# Substitutions in a minibinder against a Prevotellaceae pyrophosphokinase

The target is 2-amino-4-hydroxy-6-hydroxymethyldihydropteridine pyrophosphokinase from Prevotellaceae, an enzyme of folate biosynthesis.

Target sequence, possibly one domain of the protein: MHKIILSVGTNFNCEQNAKLVKEKLTEEINEIRFSENLLTEPIGEIKSNGKFLNFLVYGSTEKGVEQLVSILKQIETQCGNTKFLRDEGKIAMDIDLLKYDNQRFHESDWTRDYIVKLMKHFDK

Starting binder, 79 residues: MSREELDRLKEELEDLVIEMYRAGEISEEQAMMYGHAIELLFIGEPGEIFERAKEDMEASDKPRFKRLLRLLEKGEAAL

In silico complex, binder last:
Amino acid sequence: MHKIILSVGTNFNCEQNAKLVKEKLTEEINEIRFSENLLTEPIGEIKSNGKFLNFLVYGSTEKGVEQLVSILKQIETQCGNTKFLRDEGKIAMDIDLLKYDNQRFHESDWTRDYIVKLMKHFDK
Amino acid sequence: MSREELDRLKEELEDLVIEMYRAGEISEEQAMMYGHAIELLFIGEPGEIFERAKEDMEASDKPRFKRLLRLLEKGEAAL
Repeated sequence: MHKIILSVGTNFNCEQNAKLVKEKLTEEINEIRFSENLLTEPIGEIKSNGKFLNFLVYGSTEKGVEQLVSILKQIETQCGNTKFLRDEGKIAMDIDLLKYDNQRFHESDWTRDYIVKLMKHFDK
Repeated sequence: MSREELDRLKEELEDLVIEMYRAGEISEEQAMMYGHAIELLFIGEPGEIFERAKEDMEASDKPRFKRLLRLLEKGEAAL
């Protein structure tokens, strides 16, 4: 079993997609826990879109990094990500692997205010 | 079909949907449905959304709808 942390973000149908992704991740991740939901400002000044709904996911998996990332991409697609929506600045679902055991990913994300804030809720 | 050919096909499908939307030929709701159907096909999970999208495309004789359906069926046969 490998300990993992995911970040989840959406700025389109946020409540519906947050519910859907939590259901799908629960099917794939052992001992899953979710942080609180947080509204954050979009990165890169996306004019036509509202705030992101973000949260973190903790849990464990027997899968390797490559397998896990492939499954996370499939879940993003199942939640309705498309090129059409992306071109409109809309993200139905964005799931990033931040940590796998002691290995970190997306290093620039770790210093963002919402990541730091949400991580404190899981530091015990 | 090669991975490169599949990637090009997916991109062509996606671009066509966007072109049709920008041209006013399809609604936002159709563009979302068609885009979602394409994505689900390429991860091997076409299902009900894919079949509804095909039926919706088949309802039109307009050239871009026919091209979209032909490309989609090409992907279906390859996957």

The target site combines a hydrophobic patch (F12, F84, L85), charged residues (K83, D87, E88, K90) and a largely polar stretch from Q74 to T82. The starting binder faces it with helices 1 and 2 and a loop. Each mutant is compared with the baseline, the best design so far. All structures and binding effects are computed rather than measured.

(1) M to E at position 32 leaves predicted binding about the same. The helix 2 methionine lies against target F12, F84 and L85. Glutamate gives up F12 at no apparent cost, and the baseline stands.

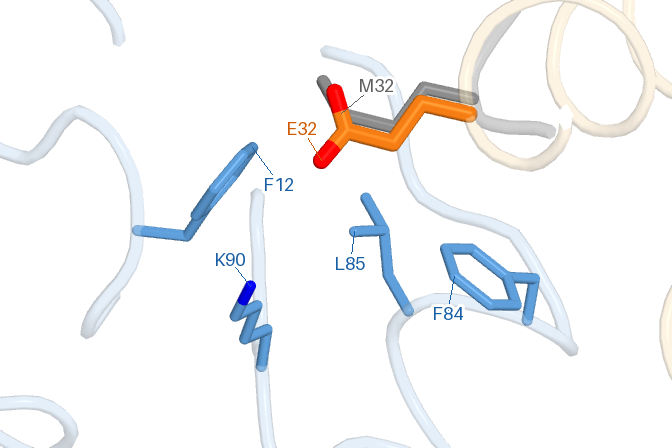
M (gray) to E (orange) at position 32, with target F12, F84, L85 and K90 in blue. The close-ups each come from a single predicted structure, whose polar contacts are dashed; the description keeps to bonds found in a majority of the models.

(2) A to I at position 31 with L to T at position 40 gives a far poorer predicted binder. Binder A31 rests on target F84, while L40 only grazes target T77 and Q78. The mutant cannot be placed reliably, so crowding by the larger isoleucine is only a possibility.

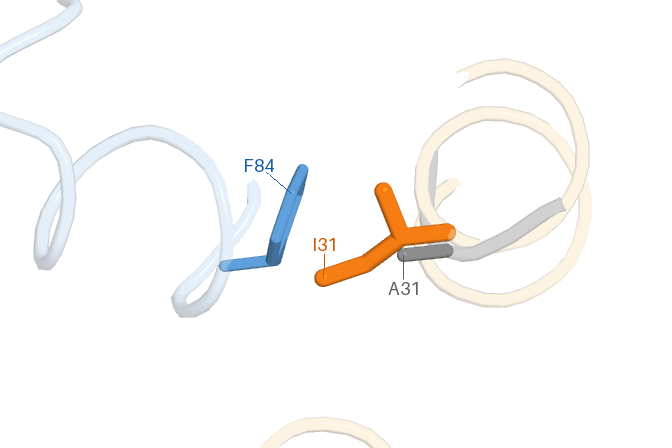
A to I at position 31, overlaid on the baseline pose beside target F84.

(3) M to Y at position 32 has little predicted effect on binding and is not kept. Tyrosine meets target F12, F84 and L85 as methionine does, suggesting that a ring fits here but adds little.

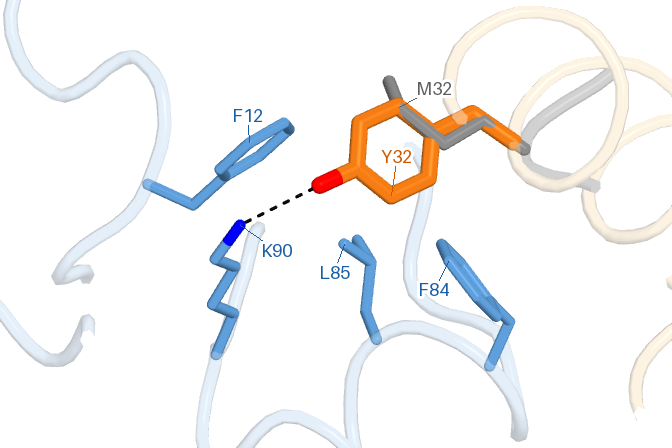
M to Y at position 32, with target F12, F84, L85 and K90.

(4) E to H at position 14 and Y to L at position 21 are predicted to diminish binding sharply. In the baseline, these helix 1 residues touch target K83 and F84, respectively. No credible complex emerges; losing either the acid near lysine or the aromatic pairing could be responsible.

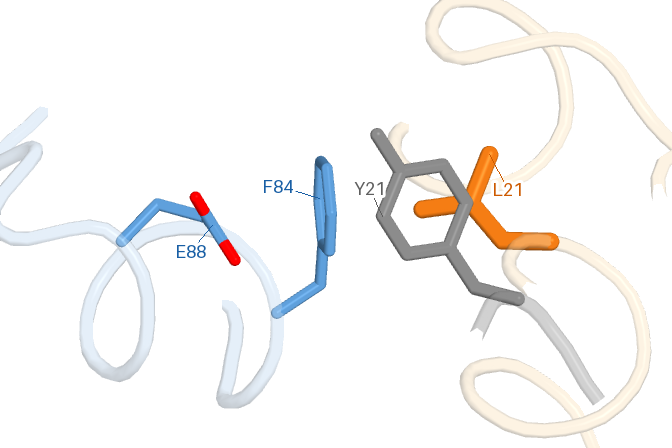
Y to L at position 21, with target F84 and E88.

(5) E to F at position 28 is predicted to boost binding greatly. The helix 2 glutamate touches target F84 and forms a salt bridge with K90. Phenylalanine loses the bridge but stays against both residues and reaches target F12 and L85. Covering the hydrophobic patch probably outweighs the charge pair, and this mutant becomes the baseline.

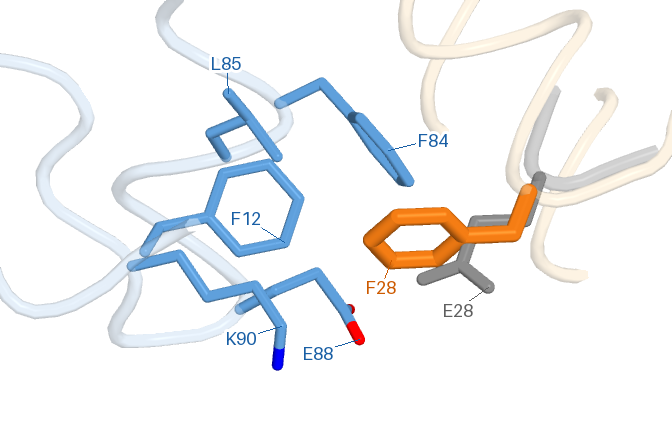
E to F at position 28, with target F12, F84, L85, E88 and K90.

(6) The mutant with E to K at position 14 and Y to S at position 21 is a much poorer predicted binder. Its placement is uncertain. Lysine may repel target K83, which the glutamate touches, and serine is probably too small to replace tyrosine against target F84.

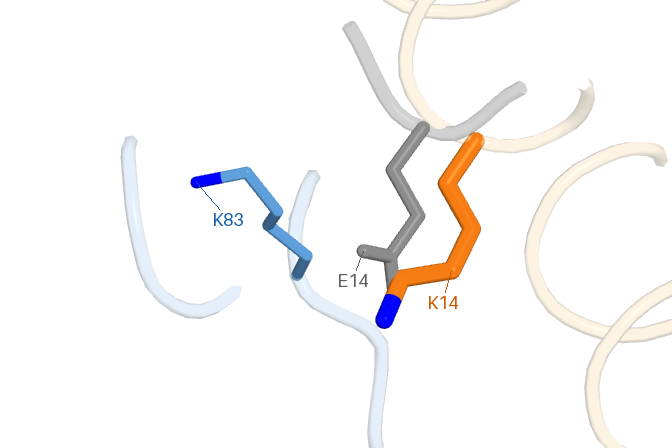
E to K at position 14, beside target K83.

(7) With E to D at position 14 and D to E at position 15, predicted binding is essentially unchanged. Binder D14 still meets target K83, but position 15 loses its salt bridge to that lysine, and binder I18 also loses touch with it. Binder E45 gains packing against target Q78. The bridge appears dispensable here, and neither substitution is kept.

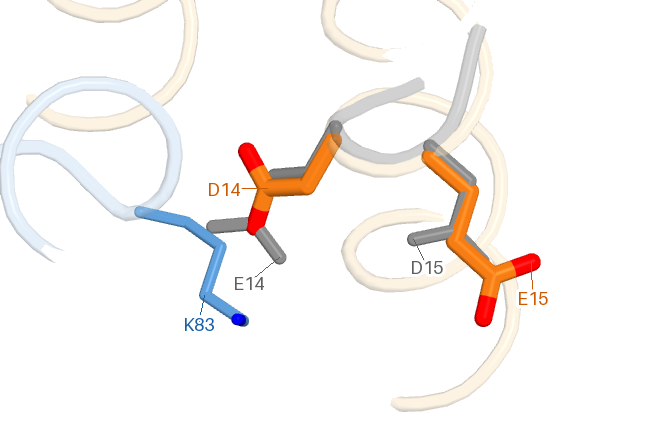
E to D at position 14 and D to E at position 15, with target K83.

(8) A to T at position 31 plus E to Y at position 45 is predicted to diminish binding greatly. In the baseline, A31 contacts target F84 and loop residue E45 hydrogen-bonds to target Q78. Without a dependable mutant structure, crowding at 31 cannot be distinguished from loss of that bond.

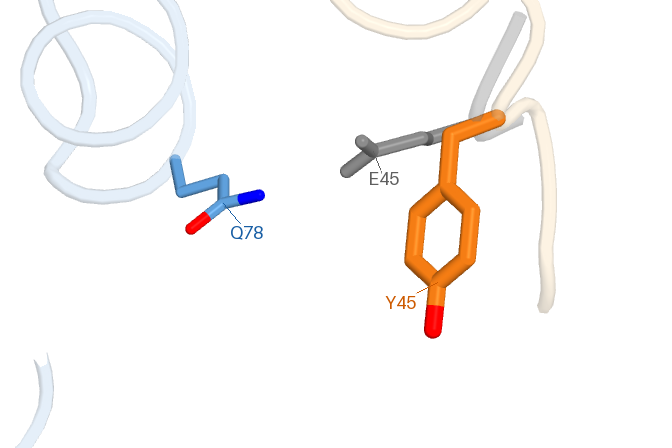
E to Y at position 45, overlaid on the baseline pose beside target Q78.

(9) M to I at position 32 with H to F at position 36 yields a better predicted binder. Isoleucine keeps methionine's contacts. Position 36 loses a hydrogen bond to the target T77 backbone and lies against Q78 as well as G80. Binder E39 now touches target T77 and binder E45 hydrogen-bonds to target Q74, while binder F28 leaves target L85. Improved packing may explain the gain, and both substitutions enter the baseline.

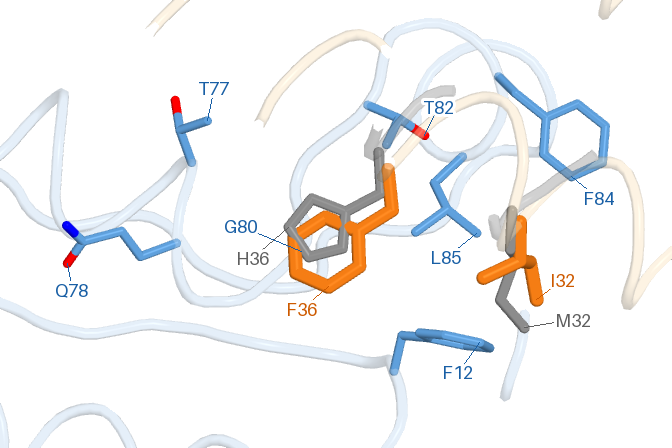
M to I at position 32 and H to F at position 36, with target F12, T77, Q78, G80, F84 and L85.

(10) R to F at position 22 produces a far poorer predicted binder. The baseline arginine, on helix 1, forms a salt bridge with target D87, which phenylalanine cannot supply. Although the mutant has no reliable bound model, this lone substitution suggests that the charge pairing matters.

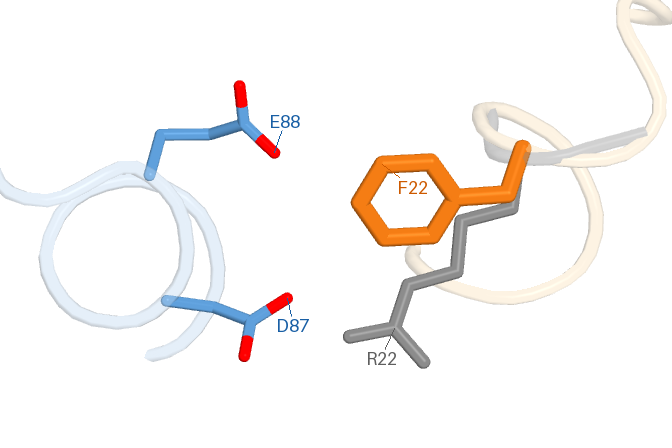
R to F at position 22, overlaid on the baseline pose with target D87 and E88.

(11) Together, F to L at position 28 and G to Q at position 35 are predicted to diminish binding severely. No convincing complex results. Leucine may cover target F12, F84 and K90 less well than the ring, or glutamine may crowd the spot where glycine brushes target T82.

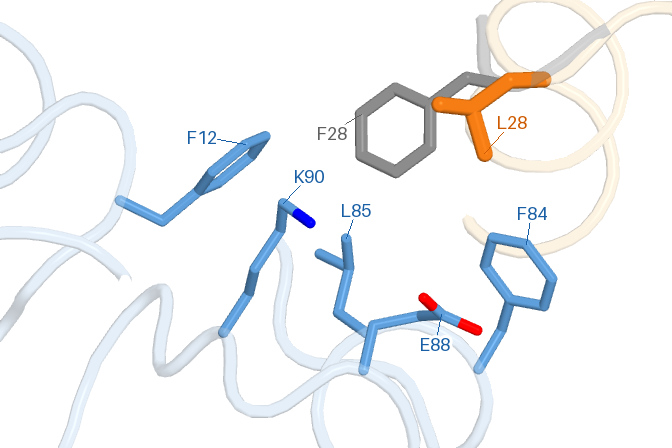
F to L at position 28, with target F12, F84, L85, E88 and K90.

(12) I to E at position 32 and E to S at position 39 are predicted to boost binding, and both join the baseline. Position 32 keeps target F12 but leaves F84 and L85. Serine only skims target T77, N81 and T82, whereas glutamate rests on T77 and T82. Binder F28 regains target L85, and binder E45 loses its bond to target Q74. These mostly reduced contacts do not explain the gain.

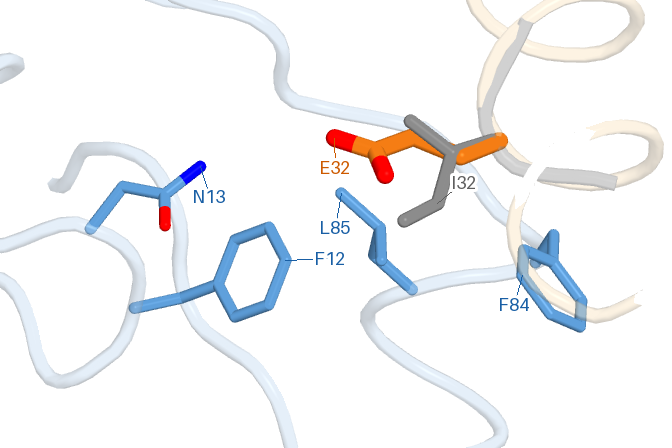
I to E at position 32, with target F12, N13, F84 and L85.

(13) Combining E to L at position 14 with E to R at position 32 makes a much poorer predicted binder. The baseline glutamates touch target K83 and F12, respectively. The added positive charge may suit this lysine-bearing site poorly, but no trustworthy structure supports that reading.

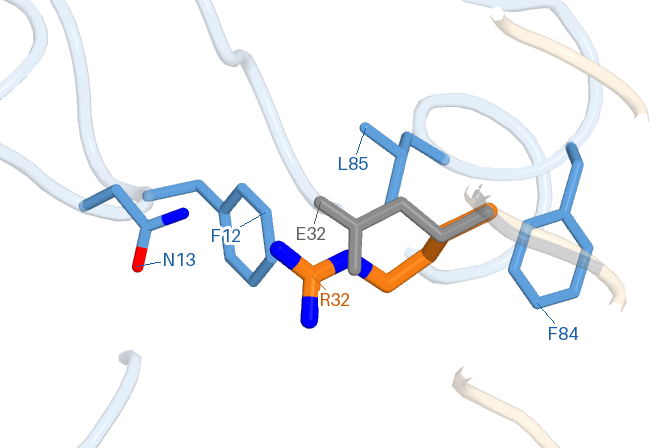
E to R at position 32, overlaid on the baseline pose with target F12, N13, F84 and L85.

(14) G to H at position 35 with E to N at position 45 is predicted to diminish binding greatly. Histidine contacts target T82, K83 and F84 and hydrogen-bonds to the F84 backbone. However, binder D15 loses its bridge to target K83, binder I18 leaves target K83 and F84, and asparagine lacks the bond to target Q78. Bulk at 35 may displace helix 1.

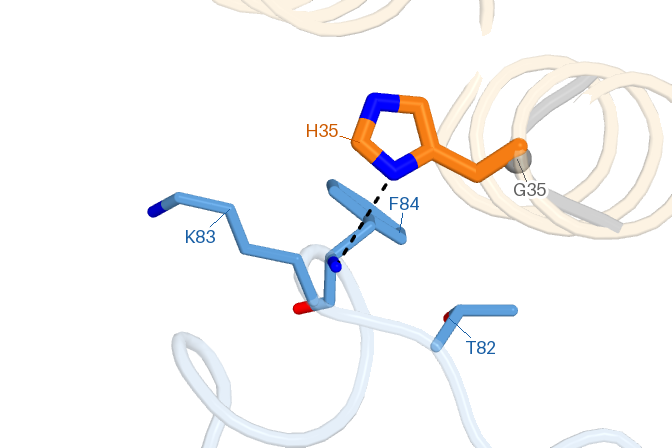
G to H at position 35, with target T82, K83 and F84.

(15) I to D at position 18 and G to L at position 35 give a far poorer predicted binder, with no well-defined placement. Binder I18 lies against target K83, F84 and D87, so aspartate may sacrifice hydrophobic packing and repel D87. Leucine may also lack room near target T82.

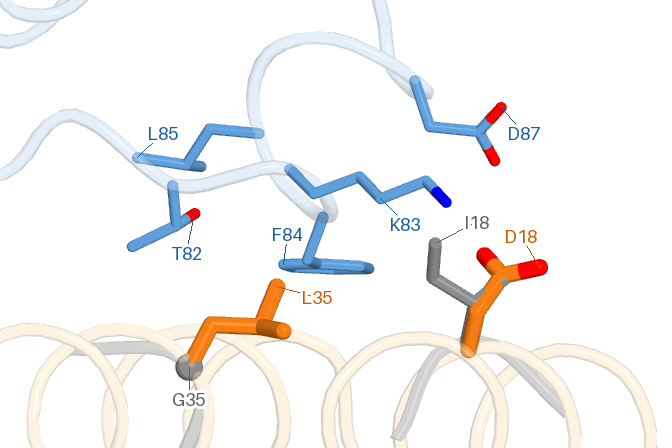
I to D at position 18 and G to L at position 35, overlaid on the baseline pose with target T82, K83, F84 and D87.

(16) F to H at position 28 with S to E at position 39 is predicted to diminish binding. Histidine keeps target F84 and hydrogen-bonds to E88, but loses F12, L85 and K90. Glutamate again rests on target T77 and T82. Binder I18 and R22 lose target D87, and binder E32 shifts from target F12 to F84. Reduced hydrophobic coverage is one plausible cause.

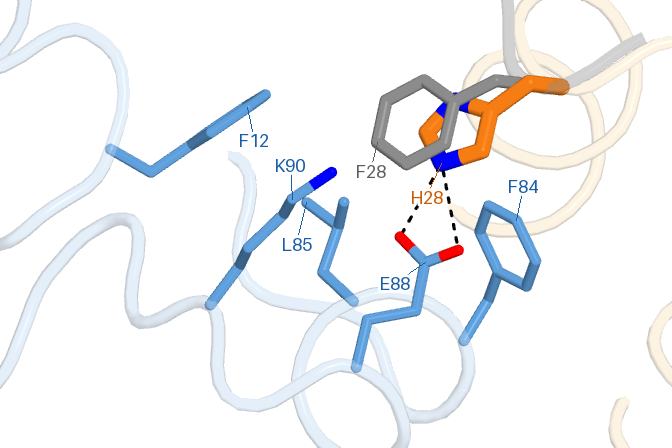
F to H at position 28, with target F12, F84, L85, E88 and K90.

(17) The mutant carrying E to A at position 32 and G to R at position 35 is a much poorer predicted binder. Its bound arrangement is unresolved. Alanine may fall short of target F12, and arginine may not fit where glycine approaches target T82.

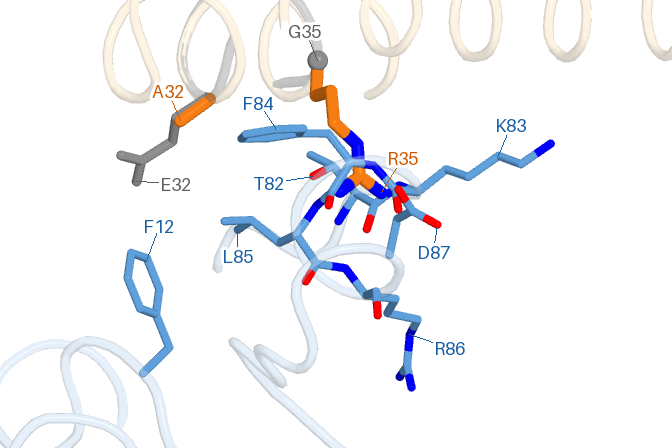
E to A at position 32 and G to R at position 35, overlaid on the baseline pose with target F12, T82, K83 and F84.

(18) E to A at position 51 makes little difference to predicted binding and is not kept. Neither side chain on helix 3 contacts the target consistently, and a new contact between binder E32 and target L85 brings no evident benefit.

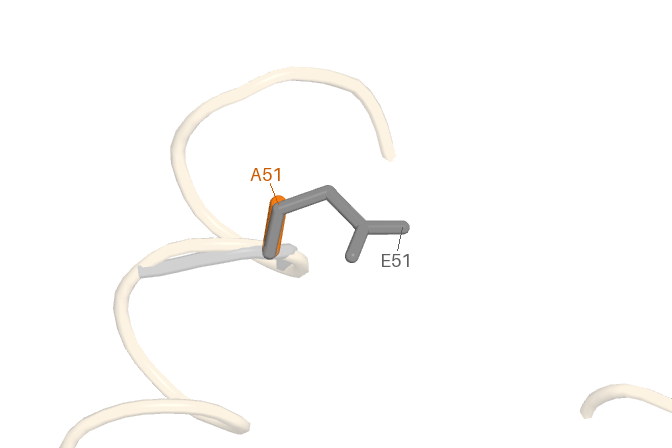
E to A at position 51, with no target residue close enough to draw.

(19) G to D at position 35 and S to L at position 39 are predicted to diminish binding sharply. Aspartate hydrogen-bonds to the target backbone at K83 and F84, and leucine settles against target T77 and T82. Yet binder D15 loses its bridge to target K83, and binder I18 leaves target F84 and D87. As in mutant 14, new helix 2 contacts seem to come at the expense of helix 1.

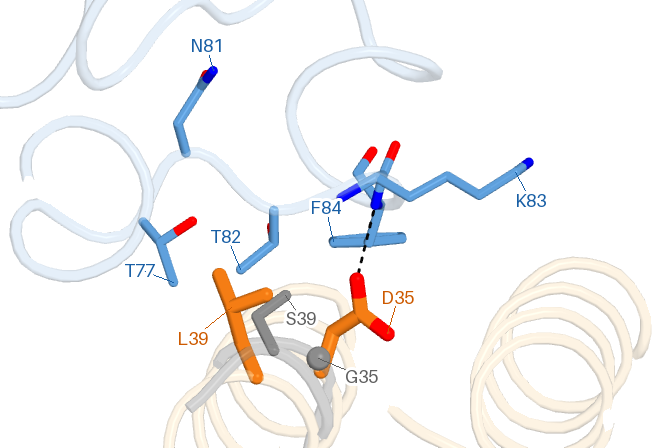
G to D at position 35 and S to L at position 39, with target T77, N81, T82, K83 and F84.

The best design is mutant 12, a far better predicted binder than the start, from which it differs by F28, E32, F36 and S39. Its interface is modelled with confidence.

Final sequence: MSREELDRLKEELEDLVIEMYRAGEISFEQAEMYGFAISLLFIGEPGEIFERAKEDMEASDKPRFKRLLRLLEKGEAAL

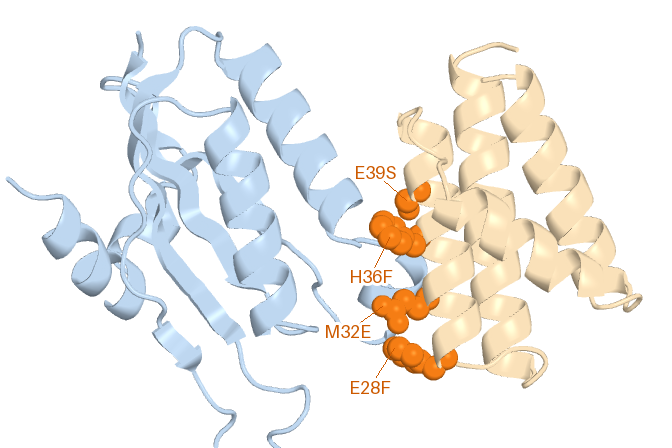
The final complex, with the target pale blue, the binder pale orange and the substituted side chains as orange spheres.

The predictions favor covering the target's F12, F84 and L85 patch with phenylalanine at binder position 28, the only substitution that helps when tested alone. They also favor keeping binder R22 opposite target D87. Binder position 32 is permissive, accepting methionine, glutamate, tyrosine or isoleucine.

The other preferences rest on paired substitutions and are less certain. Around target F84, the binder does best with hydrophobic I18, aromatic Y21 and small A31. Elsewhere, the favored binder has an acid at 14 beside target K83, F36 and hydrogen-bonding E45 at target Q78, and a small serine at 39. The predictions disfavor removing the acid at 14, enlarging position 31 or replacing glycine at 35, where every mutant with a side chain is a far poorer predicted binder, even when it adds hydrogen bonds.